# Reading an antibody interface with a gas vesicle protein

The target is a Pseudomonas gas vesicle protein, and the binder is an antibody Fv. All structures and binding outcomes here are computer predictions, not measurements.

Target sequence: MVWHGRQTDWLLQRLVQLVNNTELEFGITLTVDAGLISGQLISGKHYFKTMAEAFGGGSADETQEIRDAFKSLWLDEDEGGSPPVQFIHLKNARFFIGGQLEPHGVLWRGTIASVTGFNLGELVA

Starting design: VH: QVQLVQSGAEVKKPGSSVKVSCKASGYTIRDFPQHWVRQAPGQGLEWIGYIFTDFGLLEYNQKFKDKATITADESTNTAYMELSSLRSEDTAVYYCARSRQPIGYWGQGTLVTVSS VL: DIQMTQSPSTLSASVGDRVTITCSASSSVDYVHWYQQKPGKAPKLLIYTTDYLRSGVPARFSGSGSGTEFTLTISSLQPDDFATYYCHQSKNFPHTFGQGTKVEVK

Co-folded model of the target and the binder:
């Protein structure tokens, strides 16, 4: 069955804009199709920097090219005006599925349109 | 092209006040944090505070909480900082600046000289 | 307040030298930003988020570090690079800058 009329949560979109336009970060829990996901809401810049660092530890030129490619996905946007955001990024993200919170946090990216609800604060076991 | 144009230099007597303006062009001042930073003669940079009108944020360095008042006028796309009860140690260049995540754009600075 | 301490305070160098400036934070920060300032001019952003080079900044500038220790490097100093450099933390209010490092001719 195709669902029509789904709307992006404007308040969540504003919270994403806040973290993308400042250096604030805070705990959040999202309701998504797979269940709840809980972590720290971060900027897209912080997300891509952290991804690039995941290729650290190696000294090979190939590793550095991959790091540089990920860094280039989020450029300095000091050129004025921001388009509406479509993506939301978490660090230390953990799913809560079937009454269990995953033991380890991961870096997570999703669409704002896929979030059906949210609350501030991280889940604790 | 983002530009921040500040009001001209001021010479003030101790105990008076001054209001420095910072006219923004190339963006809407409501949409980004507007910072104020000072630099005393021969000294480094000190962050005074910022205003982010879209989110109702107004943050001050505690050192300047009773000295500086930061405001913004969206109708003229201009940020302001007022310094009260001026003293000779308030002599400095005052910069307005805009950030998105780093501070990336600076005004030319406004020299405020406080002399008896 | 997070105190940012730069070393050295003044650095004499010649064109072509490799220049290294360090910035130490009094407590852990996620990243720092680096600014260049010439006399009578506003600061200019060079590097943001520790190691992102701002568009239009020459590739001889680079940044590194994490936690409490950060470094700005100029691989081959050019005449345009004689200036004062500041690091900046924005993790906590108040934002704080290092005291500055003046890079001067020989």
């Amino acid at each position: 069955m195709v669902w029509h009329g789904r709307q992006t949560d404007w308040l969540l979109q504003r919270l994403v804009q806040l973290v993308n336009n400042t250096e604030l970060e805070f705990g959040i829990t999202l309701t998504v199709d797979a269940g709840l996901i809980s972590g720290q809401l971060i900027s897209g810049k912080h997300y891509f920097k952290t991804m690039a660092e995941a290729f650290g530890g190696g000294s090979a030129d190939e590793t550095q090219e991959i790091r540089d490619a990920f860094k280039s996905l989020w450029l300095d946007e000091d050129e004025g005006g921001s388009p509406p955001v479509q993506f939301i990024h978490l660090k230390n993200a953990r799913f809560f599925i079937g009454g269990q919170l995953e033991p380890h946090g991961v870096l997570w990216r999703g669409t704002i349109a896929s979030v059906t609800g949210f609350n501030l604060g991280e889940l604790v076991a | 092209q983002v530009q921040l144009v500040q009001s001209g230099a001021e010479v003030k007597k101790p105990g008076s006040s001054v209001k420095v303006s910072c006219k923004a062009s190339g963006y809407t001042i409501r949409d980004f944090p507007q910072h104020w930073v000072r630099q005393a003669p021969g000294q480094g940079l000190e962050w005074i505070g910022y205003i982010f009108t879209d989110f109702g944020l107004l943050e001050y360095n505690q050192k300047f909480k009773d000295k500086a008042t930061i405001t913004a006028d969206e109708s003229t796309n201009t940020a302001y900082m007022e310094l009260s009860s001026l003293r000779s140690e308030d002599t400095a260049v005052y910069y307005c600046a805009r950030s998105r995540q780093p501070i990336g754009y600076w005004g030319q600075g406004t020299l405020v000289t406080v002399s008896s | 307040d997070i105190q940012m301490t730069q070393s050295p305070s003044t650095l004499s160098a010649s064109v072509g030298d490799r220049v290294t400036i360090t910035c130490s934070a009094s407590s852990s920060v996620d990243y720092v930003h680096w600014y260049q300032q010439k006399p009578g001019k506003a600061p200019k952003l060079l590097i943001y988020t520790t190691d992102y080079l701002r568009s239009g900044v020459p590739a001889r500038f680079s940044g590194s570090g994490s936690g409490t220790e950060f470094t700005l490097t100029i691989s081959s100093l050019q005449p345009d690079d004689f200036a004062t450099y500041y690091c900046h933390q924005s993790k906590n209010f108040p934002h704080t800058f290092g005291q500055g490092t003046k890079v001067e001719v020989k």

Residues are numbered sequentially along each chain, not by an antibody convention.

At the start, heavy-chain F52 and F55 lie against the target helix carrying L18, and heavy-chain D54 pairs with target R14. CDR-H3 reaches target N21, T22 and D78. The light chain meets target E23 and lysines K45, K49 and K71. Each variant is compared with the parent sequence, the best design up to that point.

## The light-chain loops

What does light-chain D30N/Y31F do? In CDR-L1, D30 sits near the like-charged target E25, while Y31 hydrogen-bonds to target E23. The pair is computed to be favorable and becomes the parent sequence. N30 hydrogen-bonds to E25 and touches target H46, and F31 rests against H46 and K49. Relieving charge repulsion may help, though neither substitution is tested alone.

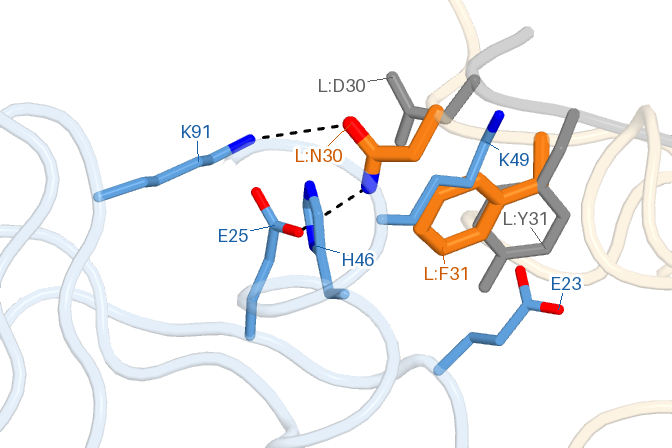
Light-chain D30N/Y31F near target E23, E25, H46 and K49, with old side chains gray, new ones orange and target residues blue. Throughout, dashed lines are the polar contacts of just the one model drawn; some don't hold up in repeat predictions, and the text doesn't count them.

How does light-chain Y52F fare? This CDR-L2 tyrosine lies against target K49 and K71. Removing its hydroxyl is computed to be unfavorable. F52 keeps only the K71 contact, suggesting that a wholly nonpolar ring suits these lysines less well.

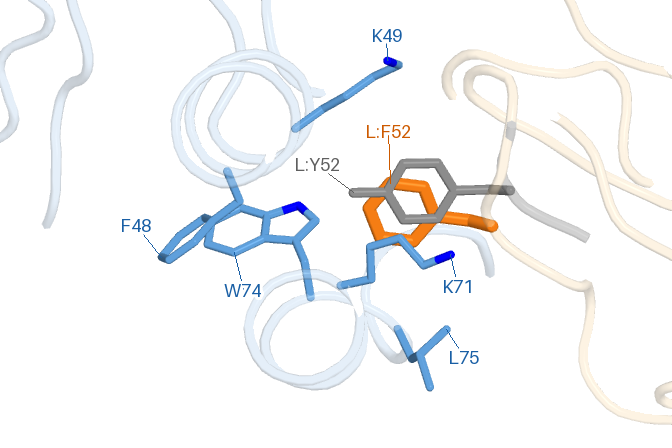
Light-chain Y52F beside target K49 and K71.

## The target helix and its neighbors

What follows from heavy-chain P33H? The CDR-H1 proline only grazes target N21 and T22. The change is computed to be strongly unfavorable. No reliable pose emerges, so contacts cannot explain it; proline may help shape the loop, or histidine may be too bulky.

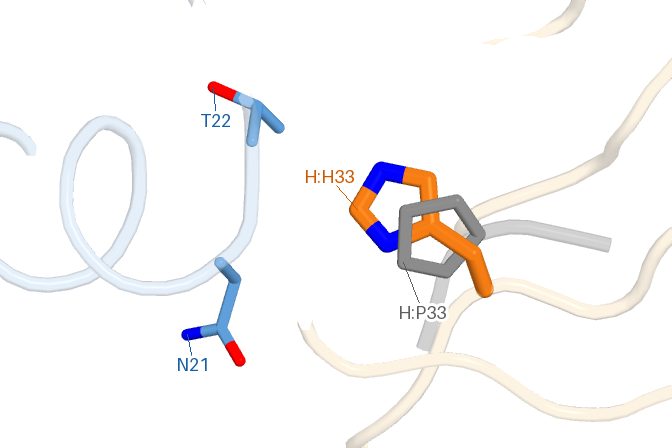
Heavy-chain P33H near target N21 and T22.

What about heavy-chain F55H? In CDR-H2, F55 lies across target R14, Q17 and L18. Histidine is computed to be highly unfavorable, and the complex cannot be placed with confidence. A smaller, more polar ring probably covers this helical surface poorly.

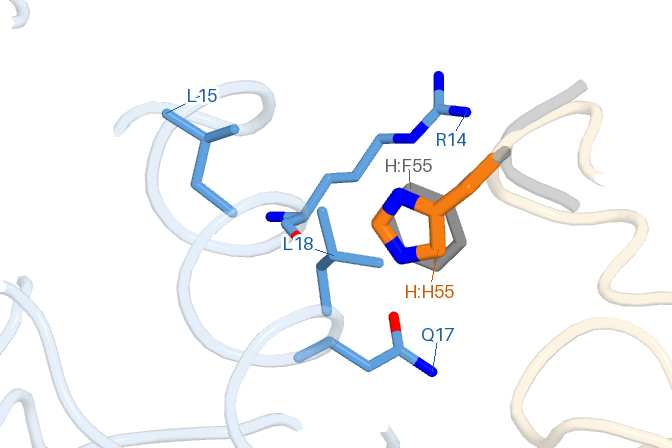
Heavy-chain F55H beside target R14, Q17 and L18.

## Across both chains

How does light-chain Y52Q compare with the tyrosine, which contacts target K49 and K71? It is computed to be unfavorable. Q52 hardly reaches K71, and neighboring light-chain D51 loses its backbone hydrogen bond to that lysine. Glutamine seems to give up the ring's packing without offering a charge in return.

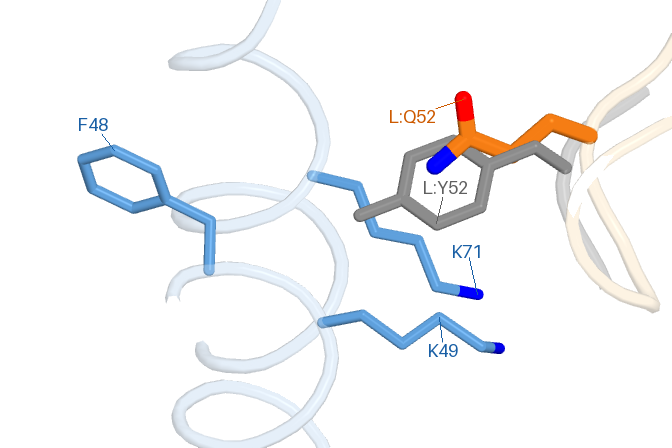
Light-chain Y52Q near target K49 and K71.

What happens with heavy-chain F55E/P102V? F55 covers target R14, Q17 and L18, whereas P102 in CDR-H3 has no lasting target contact. Together they are computed to be strongly unfavorable, leaving no dependable pose. Glutamate could in principle pair with R14, but it is a poor partner for L18. Losing the proline may also disturb the loop.

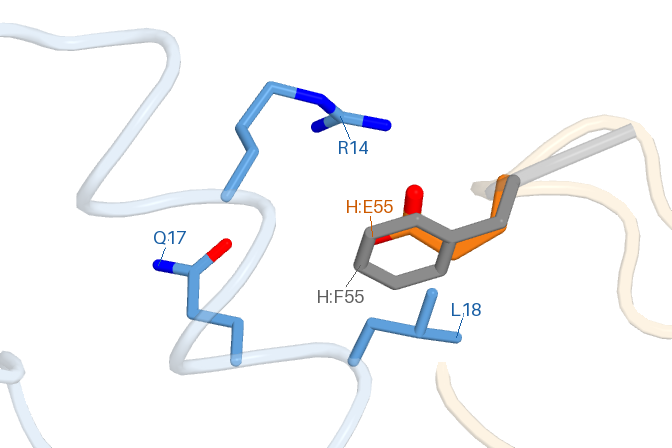
Heavy-chain F55E near target R14, Q17 and L18, with the variant laid onto the earlier design's pose.

And heavy-chain F55Q/L57A? Alongside F55 on the helix, L57 brushes target L18 and L24. This variant is computed to be very unfavorable and yields no trustworthy pose. Both substitutions remove hydrophobic bulk near L18, a plausible cause, though their shares cannot be separated.

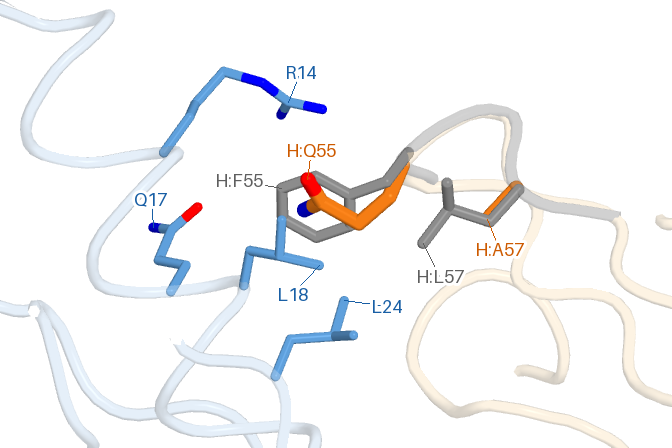
Heavy-chain F55Q/L57A near target R14, Q17, L18 and L24, with the variant laid onto the earlier design's pose.

## Around target E23

What is the effect of light-chain N30R/F31S? N30 hydrogen-bonds to target E25, and F31 leans on target H46 and K49. The combination is computed to be strongly unfavorable. R30 forms salt bridges with target E23 and E25, but S31 makes almost no contact, and light-chain F93 leaves target L24. The new charge pairs apparently cannot make up for the lost packing.

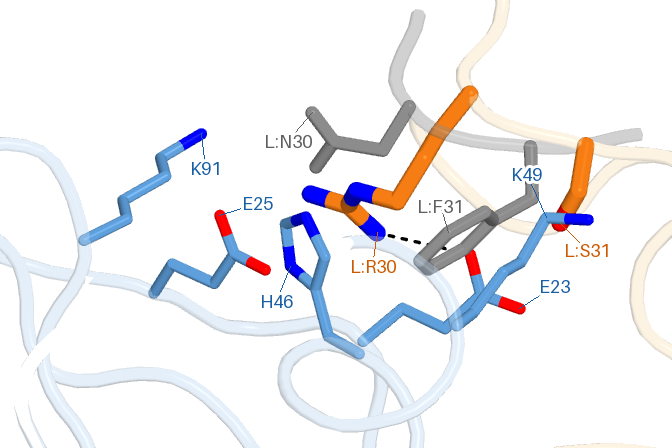
Light-chain N30R/F31S among target E23, E25, H46 and K49.

Where does light-chain T49N/K91G lead? T49 in CDR-L2 sits against target K45 and K49, while light-chain K91 in CDR-L3 just touches target E23. The result is computed to be unfavorable by a wide margin. G91 makes a backbone hydrogen bond to E23, but N49 only skims the lysines and light-chain N30 loses target H46. Looser packing may be responsible, although either substitution could contribute.

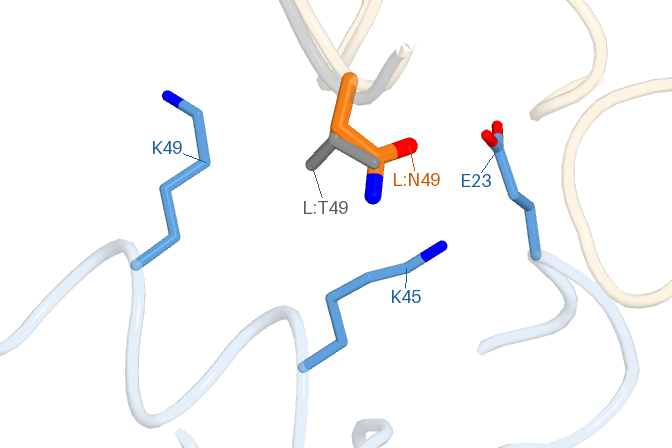
Light-chain T49N near target E23, K45 and K49.

What if light-chain N30S/F31S replaces the residues touching target E25, H46 and K49? It is computed to be highly unfavorable. Neither serine holds a steady contact, and light-chain F93 again loses target L24. These side chains are probably too short to span the gap.

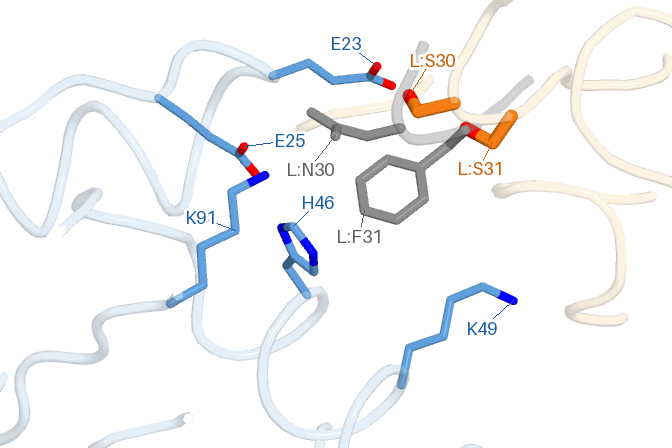
Light-chain N30S/F31S near target E23, E25, H46 and K49.

## The helix, the lysines and the acidic loop

What comes of pairing heavy-chain F55Y with light-chain F31Y? The first phenylalanine contacts target R14, Q17 and L18, the second target H46 and K49. Adding both hydroxyls is computed to be strongly unfavorable. Y55 hydrogen-bonds to the R14 backbone but loses Q17. Y31 trades H46 for target E23, and light-chain H33 loses its hydrogen bond to E23. Either hydroxyl may shift its ring out of place.

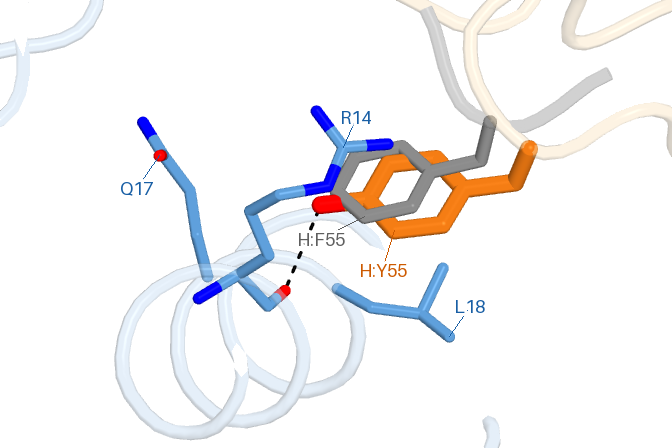
Heavy-chain F55Y beside target R14, Q17 and L18.

How does heavy-chain F32L with light-chain Y52D turn out? In the parent sequence, F32 has only glancing contact with target N21 and G81, and Y52 rests on target K49 and K71. The variant is computed to be favorable, and both substitutions carry forward. L32 packs against N21, while D52 forms salt bridges with target K45 and K49. Charge pairing could supply what phenylalanine and glutamine lacked at light-chain 52, but L32 may share the credit.

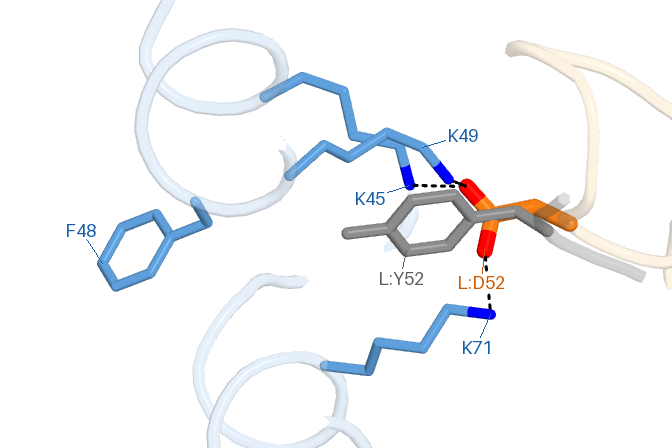
Light-chain Y52D among target K45, K49 and K71.

What does heavy-chain G104R change? This CDR-H3 glycine makes no consistent target contact. Arginine is computed to be favorable and joins the parent sequence. R104 forms salt bridges with target D76, D78 and E79, and heavy-chain R100 gains one with D78. A long, positive side chain likely complements this acidic loop, and here the substitution is tested alone.

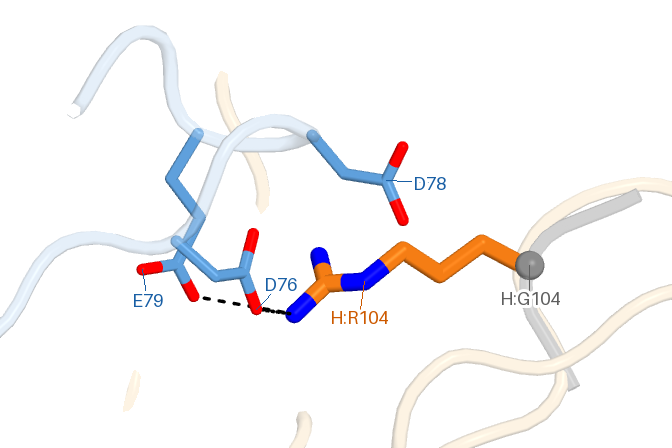
Heavy-chain G104R beside target D76, D78 and E79.

How about light-chain F31M, replacing the ring against target H46 and K49? Methionine is computed to be unfavorable. It retains only K49, and light-chain N30 loses both target E25 and H46. The flat, rigid ring seems to support its neighbor in a way a flexible hydrophobic chain does not.

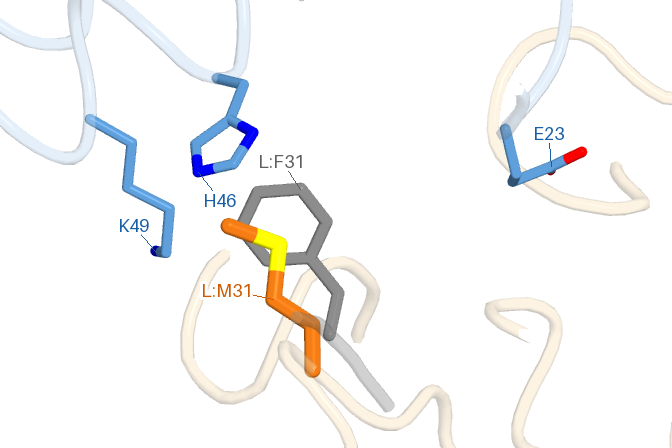
Light-chain F31M near target E23, H46 and K49.

What results from heavy-chain F55Y with light-chain D52Y? F55 covers target R14, Q17 and L18, and D52 pairs with target K45 and K49. The combination is computed to be very unfavorable. Y55 again gains the R14 backbone hydrogen bond and loses Q17. Y52 contacts K49 and hydrogen-bonds to the target K71 backbone, but both salt bridges are gone. New hydrogen bonds seem a poor exchange here, though the cost cannot be assigned to one substitution.

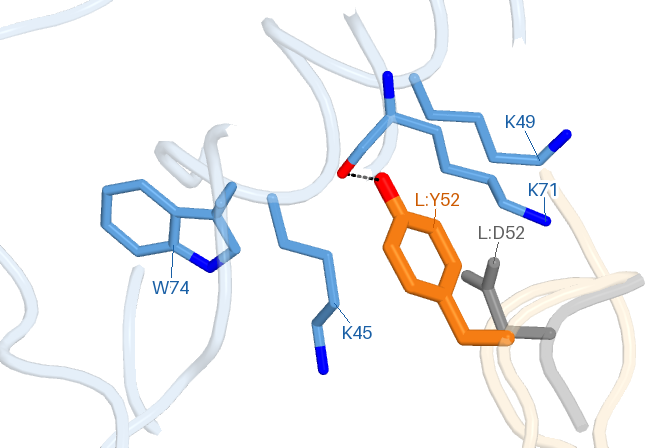
Light-chain D52Y among target K45, K49 and K71.

## What the target asks of a binder

The best design carries heavy-chain F32L/G104R and light-chain D30N/Y31F/Y52D. It is computed to be far more favorable than the start, with a confidently modelled interface.

Final design: VH: QVQLVQSGAEVKKPGSSVKVSCKASGYTIRDLPQHWVRQAPGQGLEWIGYIFTDFGLLEYNQKFKDKATITADESTNTAYMELSSLRSEDTAVYYCARSRQPIRYWGQGTLVTVSS VL: DIQMTQSPSTLSASVGDRVTITCSASSSVNFVHWYQQKPGKAPKLLIYTTDDLRSGVPARFSGSGSGTEFTLTISSLQPDDFATYYCHQSKNFPHTFGQGTKVEVK

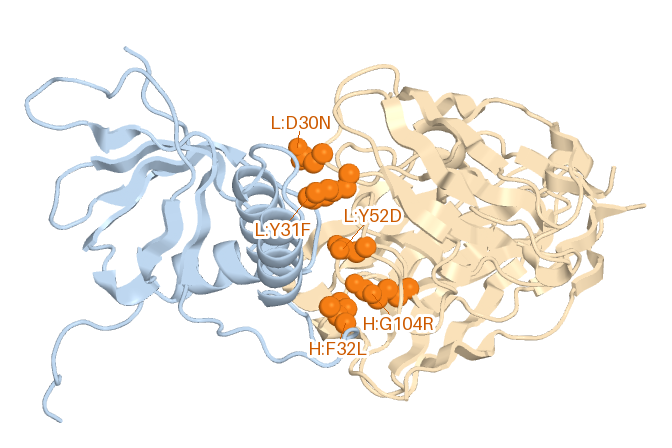
The whole final complex, with the target pale blue, the binder pale orange and side chains that differ from the start as orange spheres.

The predictions favor matching charge patch by patch. Heavy-chain R98, R100 and R104 meet the target's acidic D76–E79 loop, while light-chain D51 and D52 meet target K45, K49 and K71. Near target E25, they favor neutral asparagine at light-chain 30, beside a phenylalanine at 31 that covers target H46 and K49.

On the target helix, they favor phenylalanine at heavy-chain 55; every variant replacing it fares much worse, though only histidine is tested alone. Heavy-chain F52 and L32 add packing at target N21. Heavy-chain D54 pairs with target R14, and light-chain H33 and S90 hydrogen-bond to target E23, but these three positions are never varied.

The predictions argue against polar replacements at heavy-chain 55, histidine in place of heavy-chain P33, small or flexible side chains at light-chain 31, and phenylalanine or glutamine at light-chain 52. An added hydrogen bond or salt bridge is no assurance of better predicted binding when nearby packing is lost.